# A nanobody interface with a TetR-type protein

## The starting design and its pose

The starting design was a 119-residue nanobody set against a mostly helical surface of its target, an HTH tetR-type domain-containing protein. All structures and binding outcomes described here were computed, not measured.

Target sequence: MGRTSDAKEKILAAARSLIEARGYSALGVAEICTAAGVPKGSFYHFFDSKESLALAVVDEHWAAQKRDWTRVLEGDAAPLDRLRQLFEQTEAAQHTAQQGCGTVSGCLFGNLTLELSNQTEAVRARLQEIFEAQIDMVESVVAEARERGDATVTDTREAARAVVAQLEGQVLFAKLYNNTGRLSPLWHNCRALLGATAA

Starting nanobody: QVQLVESGGGLVQAGGSLRLSCAASGSISNFYFMGWYRQAPGKQRELVAAINRAGIINYADSVKGRFTISRDNAKNTVYLQMNSLKPGDTAVYYCNLVKLTDVPAEHYWGQGTQVTVSS

This is the structural model for those sequences.
Amino acid sequence: MGRTSDAKEKILAAARSLIEARGYSALGVAEICTAAGVPKGSFYHFFDSKESLALAVVDEHWAAQKRDWTRVLEGDAAPLDRLRQLFEQTEAAQHTAQQGCGTVSGCLFGNLTLELSNQTEAVRARLQEIFEAQIDMVESVVAEARERGDATVTDTREAARAVVAQLEGQVLFAKLYNNTGRLSPLWHNCRALLGATAA
Amino acid sequence: QVQLVESGGGLVQAGGSLRLSCAASGSISNFYFMGWYRQAPGKQRELVAAINRAGIINYADSVKGRFTISRDNAKNTVYLQMNSLKPGDTAVYYCNLVKLTDVPAEHYWGQGTQVTVSS
């Protein structure tokens, strides 16, 4: 009853942290259940496969990230300031994750894109949807910045795609060098991508 | 709201041991990580040890091999076993739980417990 609901949450939480630390492909169901503190049979009660677990982890993370991105990008500050706030919050989250694990975790979506896109179509398709949604959200802010004269870019969709790619690339490098300071150029580089006229 | 209460601090001779406990008022199993920080007079609060929800542990270099972090999810308790204590370990020790699913990260802190290591 309460144990069954609690078990699913424990499996998801443990899986998320193990995927961050070790990647998806190397993990076994038994290892995940051990980390979660649940019997192995509990896994198959909730999840048909390791793939369905991965999709559930992705969906849970996206739901939380979408709330956070919405709060920041649809806030009251000027559009380019909202983008700067998003980058600052990304850096802070990577730093907090590093404190917990000793290493920069990277972006879950970026990490799984690199590991699984050529191997599991369902995960590839879901990550495509998520990145397109992120690009949509950034594009709305870029379009607003252009309408205000704060940015000079002509193709707002391609500019937004470039911003998301820059964010993912710098997070990848922060992970590569185990140094969240690698995210510090992100704001400067994005201003250049957008042809920003304001500071 | 999760409340944290530390215990186990005190005065100990160099080379001695102490075990700190941190009792949480609610479940700790889904926090991103839980850990111990310390603050010596005139210094910034620093990480001592952290354990995440998958059991991955991070220690400060200054305590590796001497301190052991552990948890008991059933008792909602985090422990720090401190062996081979040195005068430089003298500080107020704070328990910390971190949520990272919402940004900015939410930190929950205990009141702190004094550890004093005499030579």

Numbering is sequential along each chain and follows no antibody scheme. Residues belong to the nanobody unless assigned to the target.

In CDR1, Tyr32 hydrogen-bonded to target Glu20, and Phe33 lay against target Thr96, Gln99 and Gly100. In CDR2, Arg53 hydrogen-bonded to target Ala13 and Ser17, and Asn58 to the backbone of target Gln99. CDR3 placed Leu100 against target Ala93, Thr96 and Ala97, Asp102 in a salt bridge with target Arg67, and Val103 beside target Asp68 and Gln89. Each variant was made from the best design so far, called the working design.

## Contacts across the three loops

Phe33Leu + Asp102Glu was far less likely to bind, by the model. No reliable pose emerged. Leucine removed the aromatic face lying against target Thr96, Gln99 and Gly100, while glutamate lengthened the side chain paired with target Arg67. Either could have been responsible.

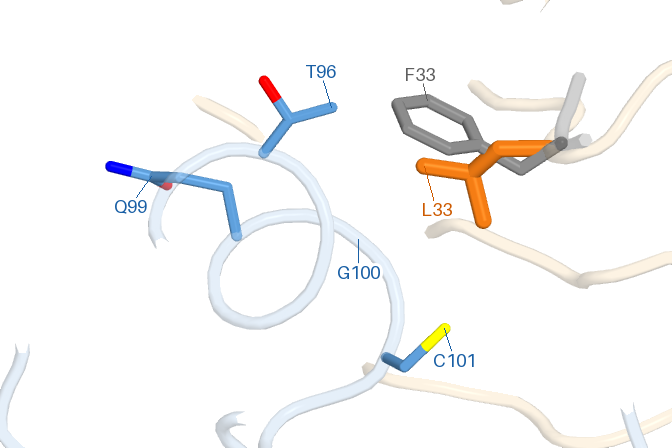
Phe33Leu beside target Thr96, Gln99, Gly100 and Cys101, with the old side chain gray, the new one orange and target residues blue. These views use one predicted model apiece and draw its polar contacts as dashes; the text goes by what most predictions agree on, which may be fewer bonds.

Asn30Asp + Asn58Leu also made predicted binding far less likely, and left the placement uncertain. Asn30 had only grazed target Glu9, Lys10 and Ala13. Leucine lacks the amide of Asn58, so losing the hydrogen bond to target Gln99 was a plausible but unisolated cause.

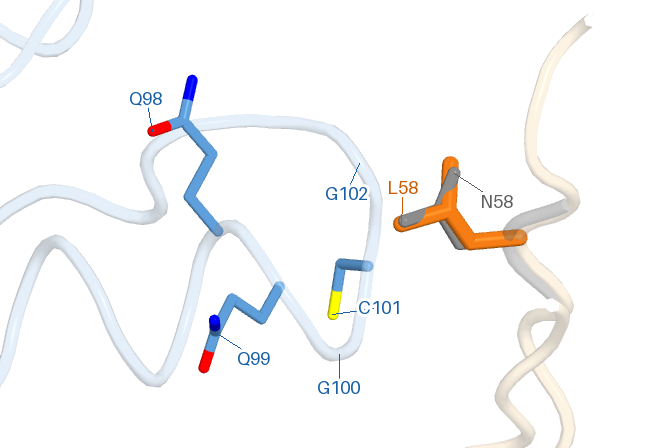
Asn58Leu laid onto the earlier pose, beside target Gln98 through Gly102.

With Ile56Tyr + Asp102Lys, the model judged binding far less likely and settled on no dependable arrangement. Tyrosine added bulk where Ile56 had lightly met target Ser17, Ala21, Gly100 and Cys101. Lysine reversed the charge facing target Arg67, possibly turning attraction into repulsion.

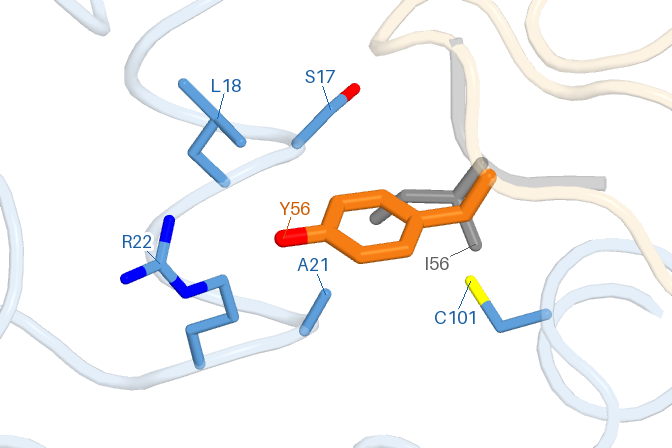
Ile56Tyr near target Ser17, Leu18, Ala21, Arg22 and Cys101.

Asn30Pro + Leu100Ile sharply lowered the modelled likelihood of binding. The nanobody could not be placed with confidence. Proline may have constrained CDR1, or the branching of isoleucine may have fitted poorly against the target helix carrying Ala93, Thr96 and Ala97.

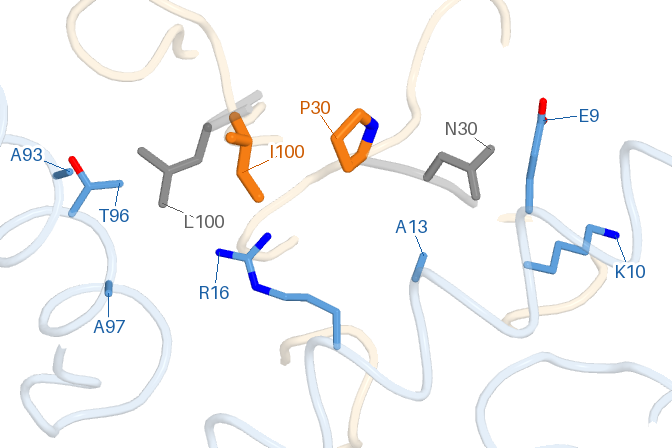
Asn30Pro + Leu100Ile with target Glu9, Lys10, Ala13, Ala93, Thr96 and Ala97.

Arg53Gly + Leu100Ile was less likely to bind, by the model, so the starting sequence remained the working design. In a shifted pose, Gly53 hydrogen-bonded through its backbone to target Ser17 but lacked arginine's contacts with target Ala13. Ile100 retained target Ala97 while losing target Ala93 and Thr96. New contacts elsewhere, including a bond from Ser29 to target Glu60, apparently did not compensate.

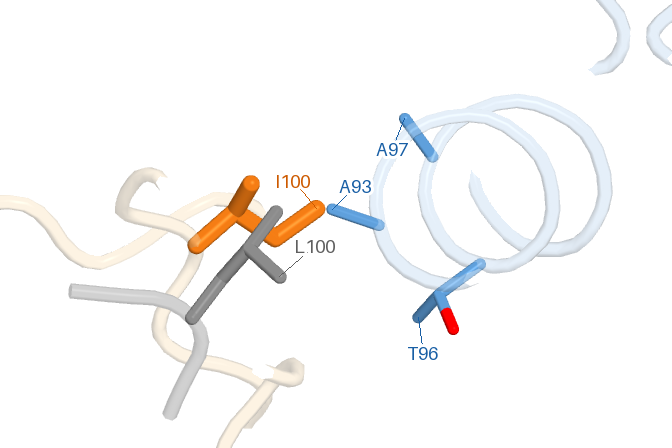
Leu100Ile beside target Ala93, Thr96 and Ala97.

Asn30Phe + Val103Tyr was more likely to bind, by the model, and became the working design. Phe30 rested against target Asp6, Glu9 and Lys10, where asparagine had made little contact. A ring can cover the carbon portions of such charged side chains, which may have helped. Tyr103 kept the backbone bond to target Asp68 and the contact with target Gln89, but lost the bond to target Arg71. Neither substitution was tested alone.

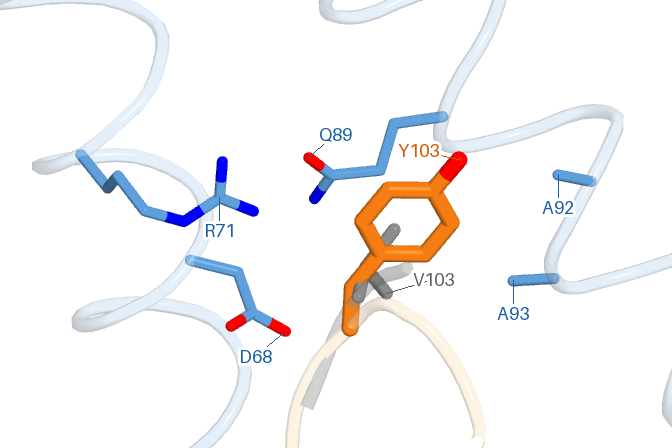
Val103Tyr among target Asp68, Arg71, Gln89, Ala92 and Ala93.

## CDR1 and CDR2 around target Ala21 and Gly100

Phe33Gly alone left the nanobody far less likely to bind in the model, with no trustworthy pose. The substitution removed the whole side chain covering target Thr96, Gln99 and Gly100. Because the target glycine leaves its backbone exposed, a broad, flat ring probably suited this patch.

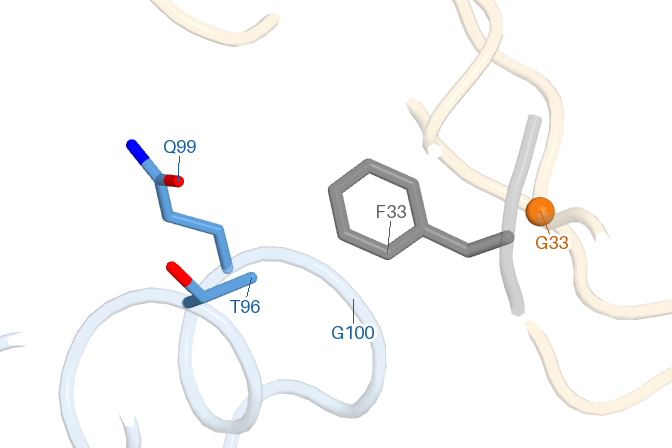
Phe33Gly laid onto the earlier pose, with target Thr96, Gln99 and Gly100.

For Ile56Glu, the computed chance of binding fell steeply, and the pose was unresolved. In the working design, Ile56 touched target Ala21. A carboxylate beside that methyl group would presumably shed water without gaining a polar partner.

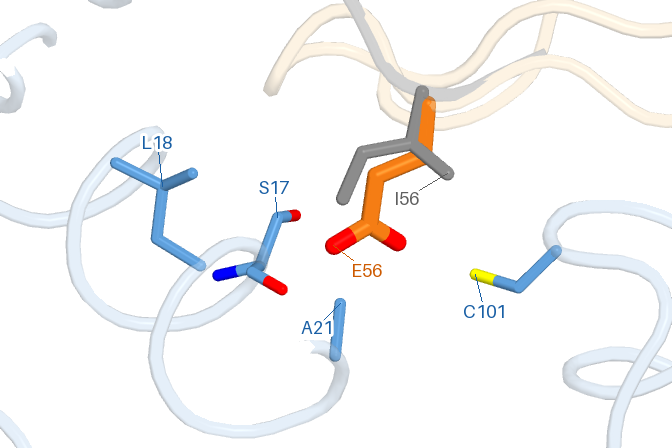
Ile56Glu laid onto the earlier pose, near target Ser17, Leu18, Ala21 and Cys101.

Phe33Leu + Ile56Tyr was far less likely to bind, by the model. As in the earlier variants containing either substitution, no clear placement emerged. Reduced coverage of target Thr96, Gln99 and Gly100, crowding at target Ala21, or both could explain this.

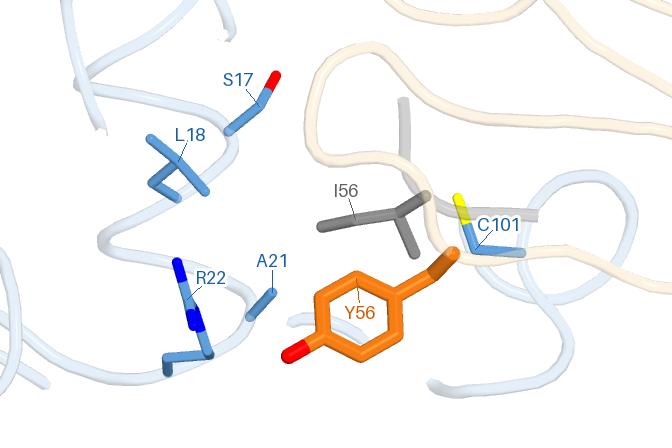
Ile56Tyr with target Ser17, Leu18, Ala21, Arg22 and Cys101.

The model rated Ile56Gln + Asn58Trp far less likely to bind. The nanobody adopted a different pose, in which position 56 left target Ala21 to hydrogen-bond with target Asp68 and touch target Gln89. Trp58 lay against target Thr96 and Gly100, without the former bond to target Gln99. The pair seemed incompatible with the original seating of CDR2.

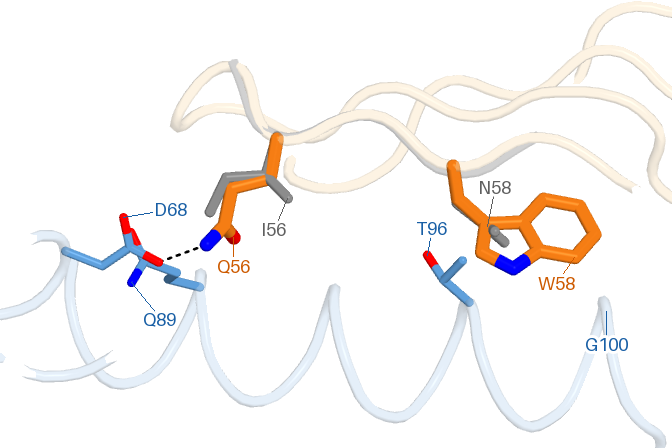
Ile56Gln + Asn58Trp with target Asp68, Gln89, Thr96 and Gly100, the old binder laid onto the new pose.

## CDR3 and contacts along the target's N-terminal helices

Pro104Phe raised the predicted likelihood of binding and was carried forward. Proline had made no persistent contact, whereas phenylalanine reached target Asp68 and Gln89. The pose shifted, bringing framework Tyr37 into a hydrogen bond with target Gln99, although Phe33 lost contact with that residue. The gain could reflect the ring itself, release of the proline constraint, or both.

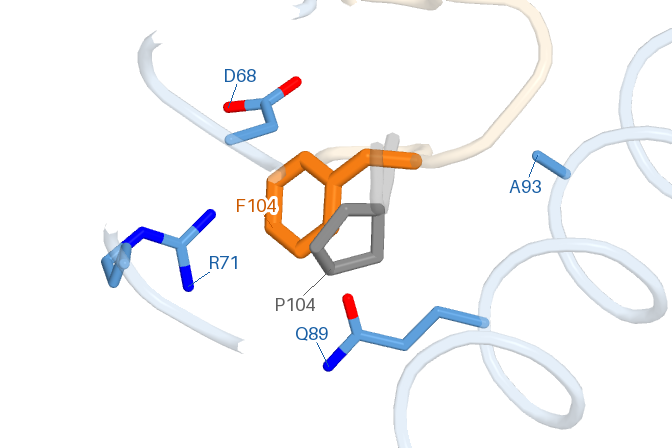
Pro104Phe near target Asp68, Arg71, Gln89 and Ala93, the old binder laid onto the new pose.

Arg53Lys left the modelled likelihood of binding essentially unchanged and was not kept. Lysine still touched target Ala13, but both the hydrogen bond to its backbone and the close approach to the positive target Arg16 disappeared. These effects may have cancelled.

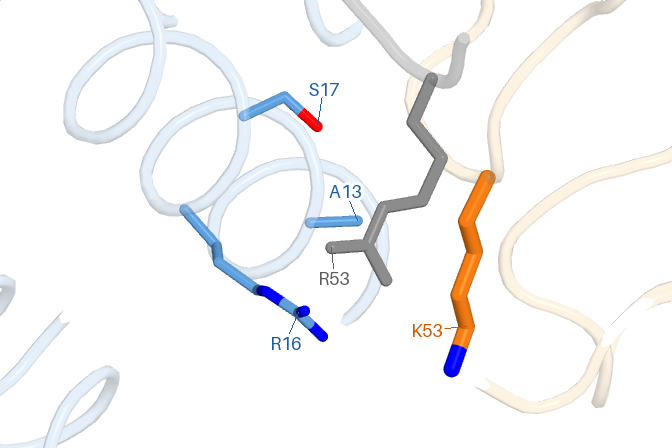
Arg53Lys beside target Ala13, Arg16 and Ser17.

Phe104Met was less likely to bind than the working design, by the model. Both side chains met target Asp68 and Gln89, so the contacts did not explain the difference. A rigid ring may have fitted better than a flexible chain.

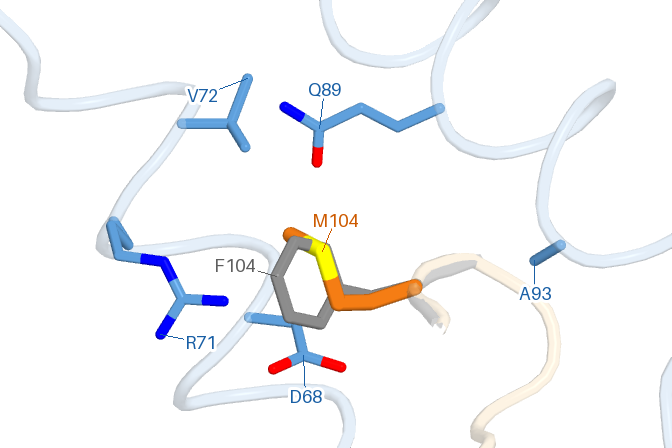
Phe104Met among target Asp68, Arg71, Val72, Gln89 and Ala93.

Ser29Tyr + Asp102Ser made binding more likely in the model, and both entered the working design. Where serine had scarcely reached the surface, Tyr29 lay against target Lys10 and Ala36 and hydrogen-bonded to the lysine's backbone. Asp102 had by then come to sit near the like-charged target Glu20, bonding to target His61, Gln94 and Leu108. Ser102 kept the bond to target His61 and otherwise bonded to target Gln65 and, through its own backbone, target Asp68. Added packing and relief of repulsion were both plausible contributors, but could not be separated.

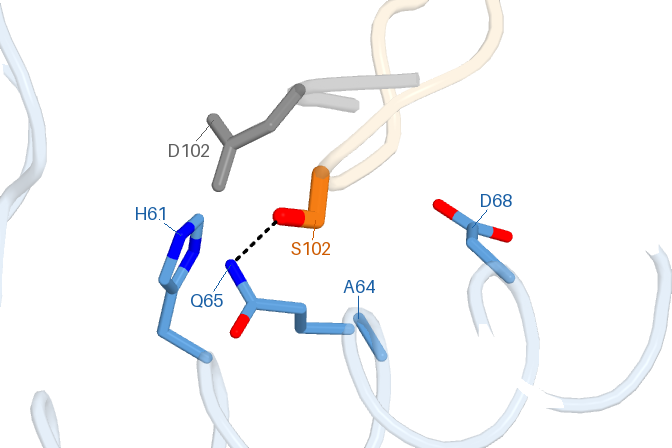
Asp102Ser with target His61, Ala64, Gln65 and Asp68, the old binder laid onto the new pose.

After Ala50Ser + Phe104Asp, predicted binding was far less likely, and the pair was discarded. Ser50 added a hydrogen bond to the backbone of target Gly100, and Asp104 formed a salt bridge with target Arg71. However, the ring's packing against target Asp68, Arg71, Val72 and Gln89 vanished, and Phe33, Tyr37 and Leu47 all lost contact with target Gln99. These losses probably outweighed the new polar bonds.

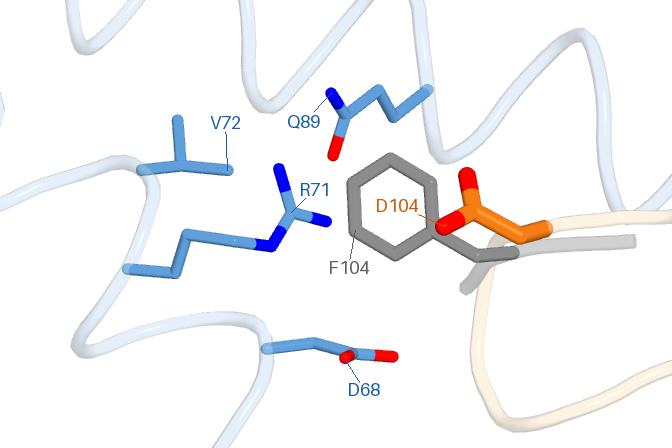
Phe104Asp beside target Asp68, Arg71, Val72 and Gln89.

## The whole interface

The best design carried Ser29Tyr + Asn30Phe + Asp102Ser + Val103Tyr + Pro104Phe. By the model, it was far more likely to bind than the starting design, and its interface was confidently predicted.

Final nanobody: QVQLVESGGGLVQAGGSLRLSCAASGSIYFFYFMGWYRQAPGKQRELVAAINRAGIINYADSVKGRFTISRDNAKNTVYLQMNSLKPGDTAVYYCNLVKLTSYFAEHYWGQGTQVTVSS

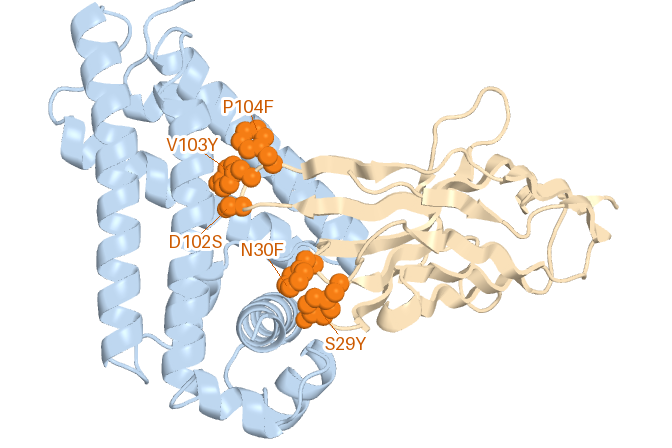
The final complex, with the target pale blue, the binder pale orange and side chains that differ from the start as orange spheres.

The predictions favored a preserved center: an aromatic ring at position 33 over target Thr96 to Gly100, an aliphatic side chain at 56 against target Ala21, and, on evidence from paired substitutions only, asparagine at 58 and leucine at 100. Position 53 accepted arginine or lysine.

Around that center, they favored aromatic side chains, most clearly phenylalanine at 104 against target Asp68 and Gln89. Rings at 29 and 30 near target Lys10, tyrosine at 103 between the target helices bearing Trp69 and Thr90, and a small, neutral hydrogen-bonding residue at 102 were supported only in pairs. The predictions argued against shrinking position 33, placing an acid at 56, or giving up the ring at 104, even in a variant that gained a salt bridge.